# Antibody Fv variants against a DUF2620 domain-containing protein

Target, a DUF2620 domain-containing protein: MTKILTGGVGKAEVTEAIGKLGIDSLDVVASSDMDAAMKLRAGQADYYLGTCHTGAGASLGVLVGLMGSAACHTFGRSVPTEEKITELLADGKKVFGFSMDQIDVIAPLMARAIAARG

Starting Fv: VH: EVQLLESGGGLVQPGGSLRLSCAASGFTVSTYRMSWVRQAPGKGLEWVSSIGVVVGLTYYADSVKGRFTISRDNSKNTLYLQMNSLRAEDTAVYYCARVNYELPGGGNAMDVWGQGTTVTVSS VL: QAVLTQPASLSASPGASASLTCTLRSGFNVDEYDIYWYQQKPGSPPQYLLRYYSDSSKQQGSGVPSRFSGSKDASANAGILLISGLQSEDEADYYCMIYHFIRAVFGGGTKLTVL

A model of the two together, with the target as the first chain:
Amino acid sequence: MTKILTGGVGKAEVTEAIGKLGIDSLDVVASSDMDAAMKLRAGQADYYLGTCHTGAGASLGVLVGLMGSAACHTFGRSVPTEEKITELLADGKKVFGFSMDQIDVIAPLMARAIAARG
Amino acid sequence: EVQLLESGGGLVQPGGSLRLSCAASGFTVSTYRMSWVRQAPGKGLEWVSSIGVVVGLTYYADSVKGRFTISRDNSKNTLYLQMNSLRAEDTAVYYCARVNYELPGGGNAMDVWGQGTTVTVSS
Amino acid sequence: QAVLTQPASLSASPGASASLTCTLRSGFNVDEYDIYWYQQKPGSPPQYLLRYYSDSSKQQGSGVPSRFSGSKDASANAGILLISGLQSEDEADYYCMIYHFIRAVFGGGTKLTVL
Repeated sequence: MTKILTGGVGKAEVTEAIGKLGIDSLDVVASSDMDAAMKLRAGQADYYLGTCHTGAGASLGVLVGLMGSAACHTFGRSVPTEEKITELLADGKKVFGFSMDQIDVIAPLMARAIAARG
Repeated sequence: EVQLLESGGGLVQPGGSLRLSCAASGFTVSTYRMSWVRQAPGKGLEWVSSIGVVVGLTYYADSVKGRFTISRDNSKNTLYLQMNSLRAEDTAVYYCARVNYELPGGGNAMDVWGQGTTVTVSS
Repeated sequence: QAVLTQPASLSASPGASASLTCTLRSGFNVDEYDIYWYQQKPGSPPQYLLRYYSDSSKQQGSGVPSRFSGSKDASANAGILLISGLQSEDEADYYCMIYHFIRAVFGGGTKLTVL
């Protein structure tokens, strides 16, 4: 079971979007930034998907502070290619940020890419 | 050339049903978010429904949720809106629109629109 | 209460500039949203003009002249469409839009008359 935590303004929407995919190897749960950082550091969760209202990108400040910038990536308002997501996961990224108005494309892409690693 | 063409509008009684179609050409309908937007006579634009990119997650305006169903048929490259339990306030021109997340600079612009199909709900 | 408010009409002379406002309701902060603008001429579907978030995050629609530009007035909680060098073909209805999550929310539209 790969555990994905969701955060930010759209955390309920991301949780619902991934849940609707029906991927049995994934467990997706809404969280807060501090709780998520602590669980990721303790190995109690594997990934964090954060969302923001605004187009410049999701704020990942708490996660960057506690996990280090090397573990974090924000897509801003851009939609990543499948190849870019695969590259980021292979590089050990665990914390991802994106805009709430792109949940319908980015959340499924991230979930499928994460599941394919398992 | 990228084009969208709506069809299936008409006159229908309250409580009736209608299915709108939106035939896409010049792009693959499943690779973009697709939206229905309506415009009542003399009024502004109102978003109705969207279907998402990868697995086709669906979203609805509160005014139509439970009555309308958005879908697509990838083999026909066509978007649909099934409208049930129609009401007088559903009277409008219905447009389909492509939401293009690949435009330079990002965002989710509705960059291509069809010409619209008219739905009139009247006793 | 409408989420986006636009004045119903605006008039301006050929060659002048028009400034069309799109005011967000209390509880929505314009600094947090992309503001999309669409033009609609009588008998035609809407046409995408531009998106504005900030000077470093914006996008012009294909074939849209540079005399169309976007900005924001944070003190008024409003997005702004500026049309400079007005031409007669700019006479149209103009709609602003935001996404609140996946949901598109349109303003009521402004009818621009070029006299």

The site combines target loops (V9, G10, H53, T54, R77 to V79, M100 to Q102) with helical surfaces (E13, A17, K20, L21, I103 to V105, P108, R112). Binder residues are marked HC (heavy chain) or LC (light chain), and numbering is sequential along each chain. All structures are computed, and every statement about binding rests on a predicted assessment of the interface, not a measurement.

## The CDR3 and CDR1 loops

Design 1 changes P to D at HC position 104 and F to L at LC position 101. The CDR-H3 proline has no stable partner, while the CDR-L3 phenylalanine rests against target V9, E13 and M100. Due to these mutations, the predicted interaction is reinforced, and both are carried forward in the running best. The pose shifts, and LC L101 keeps only target M100. The backbones of HC D104, G105 and G106 now hydrogen-bond to target S78, R77 and Q102, respectively. This closer engagement of CDR-H3 may outweigh the lost packing.

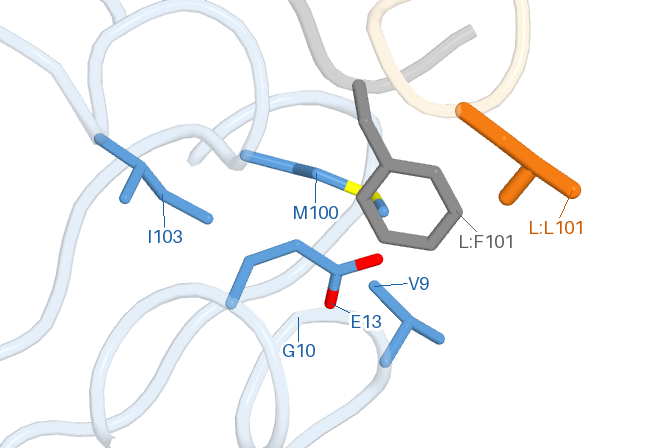
F to L at LC position 101 near target V9, E13 and M100, with the old side chain gray, the new one orange and target residues blue. The close-ups each come from a single predicted structure, whose polar contacts are dashed; a bond that most other predictions lack is treated as absent in the text.

Design 2 changes R to N at HC position 33 and Y to H at LC position 33. The arginine forms a salt bridge with target D104 and a hydrogen bond to the target D101 backbone, and the tyrosine lies against target H53. Compared with the running best, the pair produces much looser predicted binding. The complex cannot be modelled reliably, but a short, neutral asparagine is unlikely to replace arginine at this acidic patch.

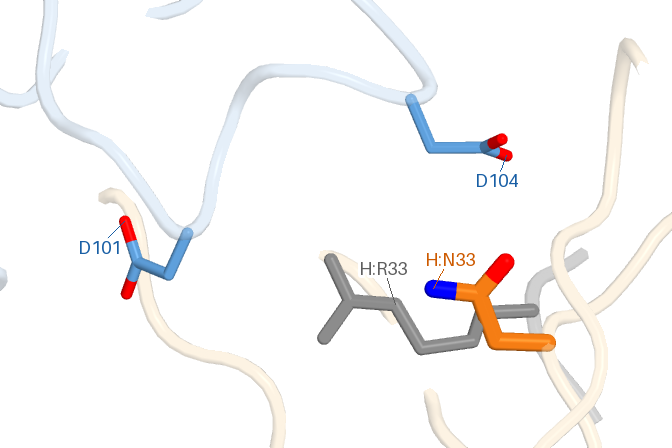
R to N at HC position 33, with target D101 and D104.

## CDR-H3 along the target loops

Design 3 changes G to T at HC position 107 and N to T at HC position 108. The glycine grazes target Q102, and the asparagine hydrogen-bonds to it. Introducing the threonines is expected to lower binding. HC T107 finds no lasting contact, HC T108 only brushes target Q102, and the backbone bonds to target R77 and S78 disappear. Branched side chains may distort the loop.

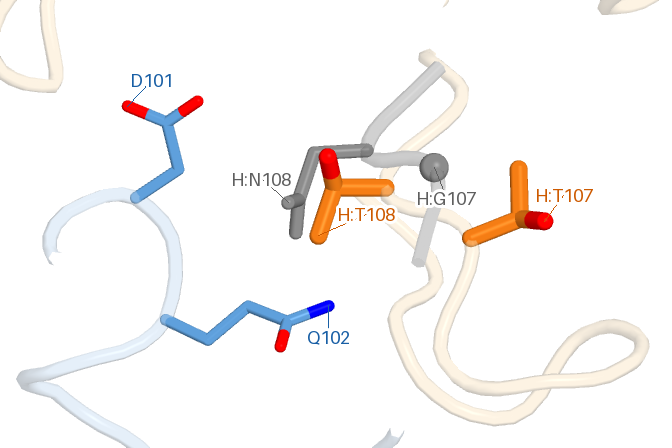
G to T at HC position 107 and N to T at HC position 108, with target D101 and Q102.

Design 4 changes Y to F at HC position 101, which contacts target V79 and V105, and N to P at HC position 108, the partner of target Q102. On evaluation, the pair hurts predicted binding. HC F101 meets target D104 and V105, HC P108 makes no steady contact, and the backbone bonds to target S78 and Q102 are lost. Proline cannot donate a hydrogen bond and probably constrains the loop.

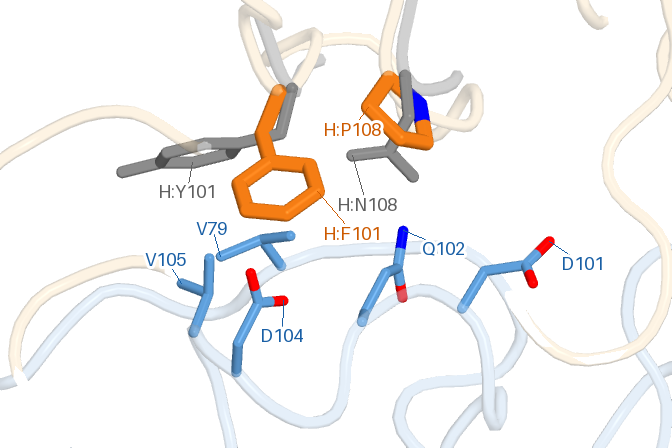
Y to F at HC position 101 and N to P at HC position 108, with target V79, Q102, D104 and V105.

Design 5 changes D to Y at HC position 104, whose backbone bonds to target S78, and G to T at HC position 107, beside target Q102. Due to these mutations, the modelled interaction is severely undermined. HC Y104 merely skims target T81, HC T107 has no stable partner, and the backbone bonds to target R77, S78 and Q102 vanish. The loop again appears to lose its fit.

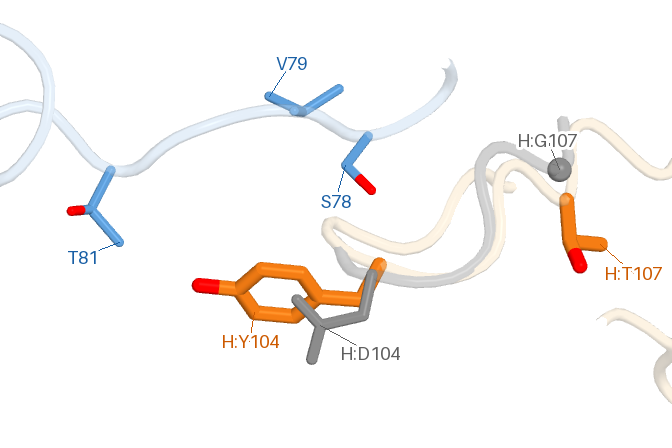
D to Y at HC position 104 and G to T at HC position 107, with target S78, V79 and T81.

## The CDR2 loops and their neighbours

Design 6 changes V to K at HC position 53 and L to E at HC position 57. The valine backbone bonds to target D104, and the leucine covers target E16, A17 and K20. Relative to the running best, these charges produce far looser predicted binding. No dependable pose emerges. Glutamate may suit this helix poorly because it removes nonpolar surface and brings like charge near target E16.

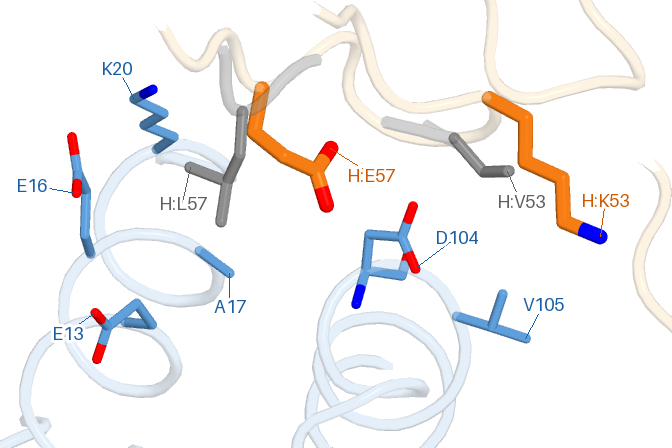
V to K at HC position 53 and L to E at HC position 57, with target E16, A17, K20 and D104.

Design 7 changes G to S at HC position 107, beside target Q102, and Y to Q at LC position 53, which lies against target R77. Introducing both is predicted to lower binding sharply. HC S107 grazes target R77, LC Q53 contacts target T54 instead, and CDR-H3 loses its backbone bonds to target R77 and S78. Either the aromatic support for the arginine or the flexibility of glycine could be what is missed.

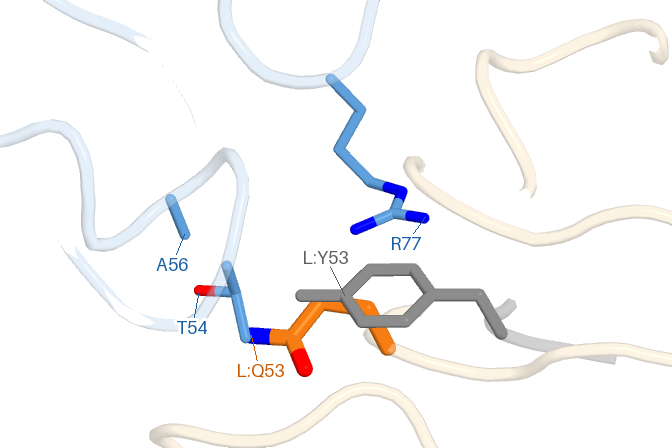
Y to Q at LC position 53, with target T54, A56 and R77.

Design 8 changes L to F at HC position 57, over target E16, A17 and K20, and I to L at LC position 102, against target E13 and M100. When evaluated, the pair hurts computed binding. HC F57 contacts target A17, K20 and D104, while LC L102 exchanges target M100 for target I103. HC V53 loses its bond to target D104, and HC V55 leaves target A17 and K20, suggesting that the larger ring crowds CDR-H2.

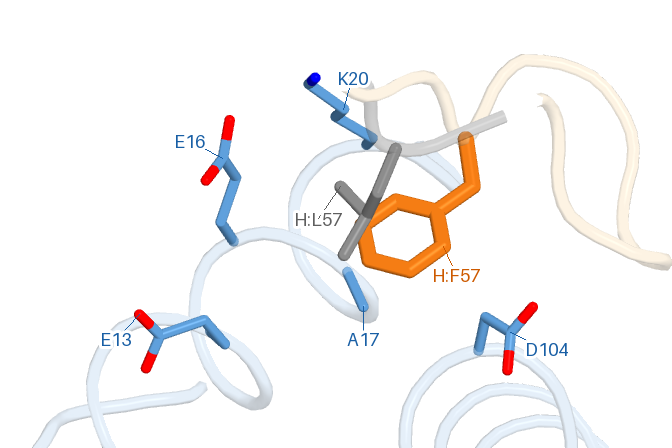
L to F at HC position 57, with target E16, A17, K20 and D104.

## Around target H53, M100 and D104

Design 9 changes Y to R at LC position 33, which contacts target H53, and I to N at LC position 102, which contacts target E13 and M100. Due to these mutations, the predicted interaction is greatly undermined. Both new residues make only glancing contacts, and HC G105 loses its bond to target R77. Polar replacements probably pack less well here.

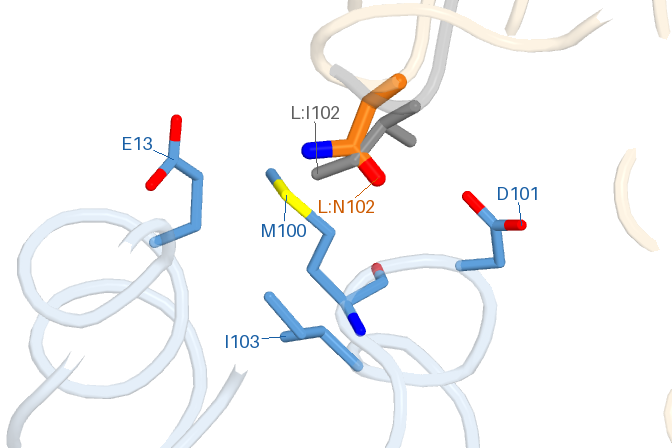
I to N at LC position 102, with target E13, M100 and D101.

Design 10 changes R to N at HC position 33, the partner of target D101 and D104, and Y to N at LC position 33, against target H53. Compared with the running best, this produces much looser predicted binding. As in design 2, the pose is unreliable. The shared loss of HC R33 is a plausible cause, although both designs also remove LC Y33.

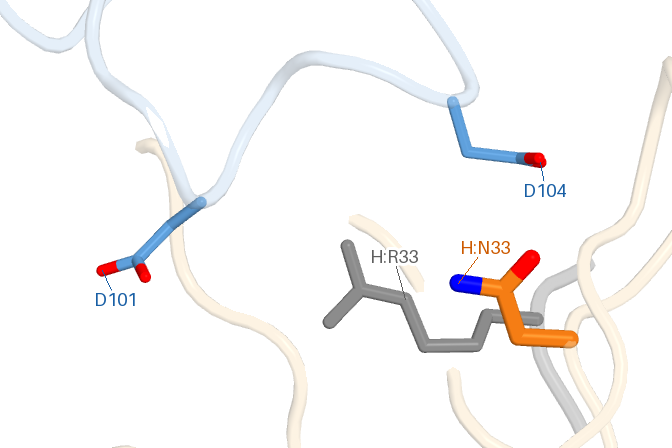
R to N at HC position 33, shown beside target D101 and D104.

Design 11 changes V to R at HC position 53, whose backbone bonds to target D104, and Y to N at LC position 53, against target R77. Introducing them is expected to lower binding substantially. HC R53 leans on target V105 without the backbone bond, and LC N53 scarcely reaches target R77. The new charge gains no salt bridge, so little seems to offset these losses.

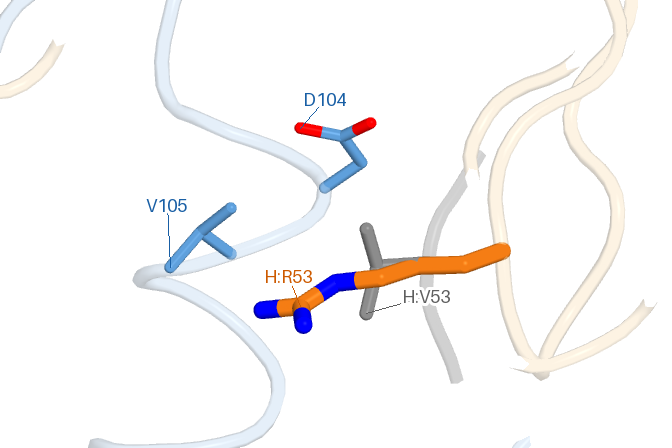
V to R at HC position 53, with target D104 and V105.

## CDR-L3 and the heavy-chain loops

Design 12 changes G to T at HC position 105, whose backbone bonds to target R77, and Y to K at LC position 99, which lightly touches target D101. On evaluation, the pair helps predicted binding, and both mutations join the running best. HC T105 keeps the backbone bond, while LC K99 lies along target D101 and forms a salt bridge with it. That aspartate also gains a salt bridge from HC R33 and a hydrogen bond from HC N108. Better charge pairing likely outweighs the lost bonds from CDR-H3 to target S78 and Q102 and from LC S57 to target R77.

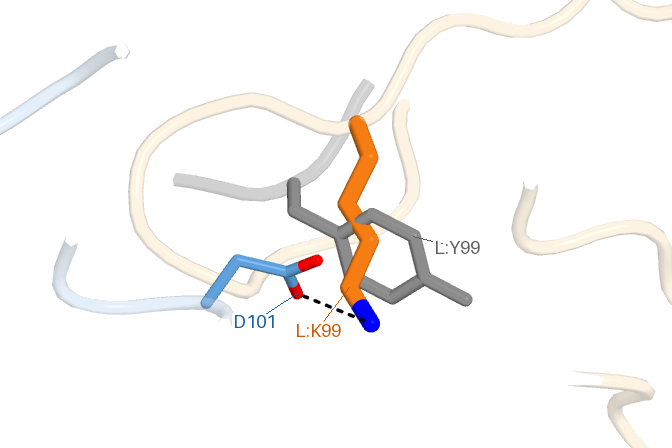
Y to K at LC position 99, with target D101.

Design 13 changes D to Y at HC position 104, now barely reaching target S78, and I to M at LC position 102, against target M100. Due to these mutations, the modelled interaction is undermined. HC Y104 brushes target R77, S78 and V79, and LC M102 contacts target M100 and D101. These contacts do not explain the decline.

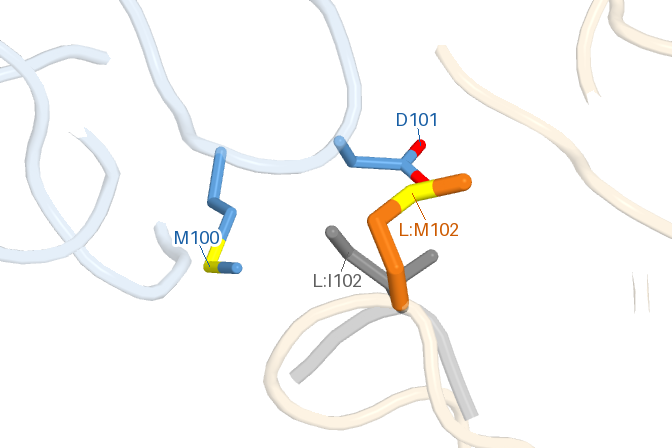
I to M at LC position 102, with target M100 and D101.

Design 14 changes V to P at HC position 55, which rests on target A17, K20 and L21, and T to Q at HC position 105, whose backbone bonds to target R77. Compared with the running best, the pair produces tighter predicted binding and is kept. HC Q105 retains the bond, while HC P55 has no stable contact. The pose shifts, bringing HC V54 onto target R112, HC L57 onto target K20 and HC R33 onto target V105. HC R33 releases target D101, and HC V53 loses its bond to target D104. Proline may act indirectly by reshaping CDR-H2, though neither mutation is tested alone.

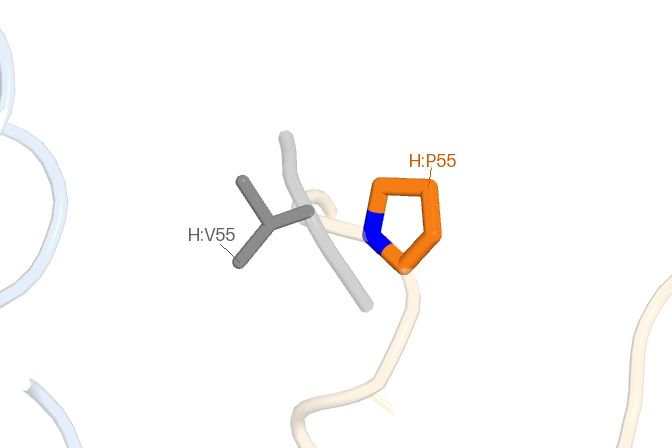
V to P at HC position 55, with the old binder laid onto the new pose and no target residue close enough to draw.

## The whole interface

Design 14 is the best overall, with far stronger predicted binding than the start. It carries HC P55, D104 and Q105 together with LC K99 and L101.

Final Fv: VH: EVQLLESGGGLVQPGGSLRLSCAASGFTVSTYRMSWVRQAPGKGLEWVSSIGVVPGLTYYADSVKGRFTISRDNSKNTLYLQMNSLRAEDTAVYYCARVNYELDQGGNAMDVWGQGTTVTVSS VL: QAVLTQPASLSASPGASASLTCTLRSGFNVDEYDIYWYQQKPGSPPQYLLRYYSDSSKQQGSGVPSRFSGSKDASANAGILLISGLQSEDEADYYCMIKHLIRAVFGGGTKLTVL

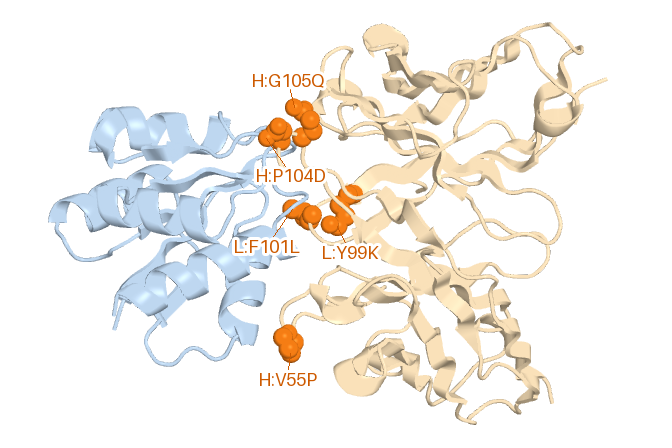
The final complex, with the target pale blue, the binder pale orange and side chains that differ from the start as orange spheres.

Because the mutations come in pairs, preferences at single positions are inferences. The predictions favor long, positive side chains at HC 33 and LC 99 facing target D101 and D104, supported by hydrogen bonds from HC N108. They also favor a CDR-H3 whose backbone can bond to target R77, V79 and Q102, with glycine at HC 107. HC 105 keeps its backbone bond as glycine, threonine or glutamine.

Around this polar centre, the models prefer tyrosines at LC 33, LC 53 and HC 101, against target H53, R77 and V79, respectively. Moderate aliphatic residues suit the remainder, with HC V54 and L57 on the target helices and LC L101 against target E13 and M100. The predictions disfavor designs with charges at HC 53 or 57, aromatic rings at HC 57 or 104, or replacements for HC R33, G107 and N108 or LC Y33, Y53 and I102.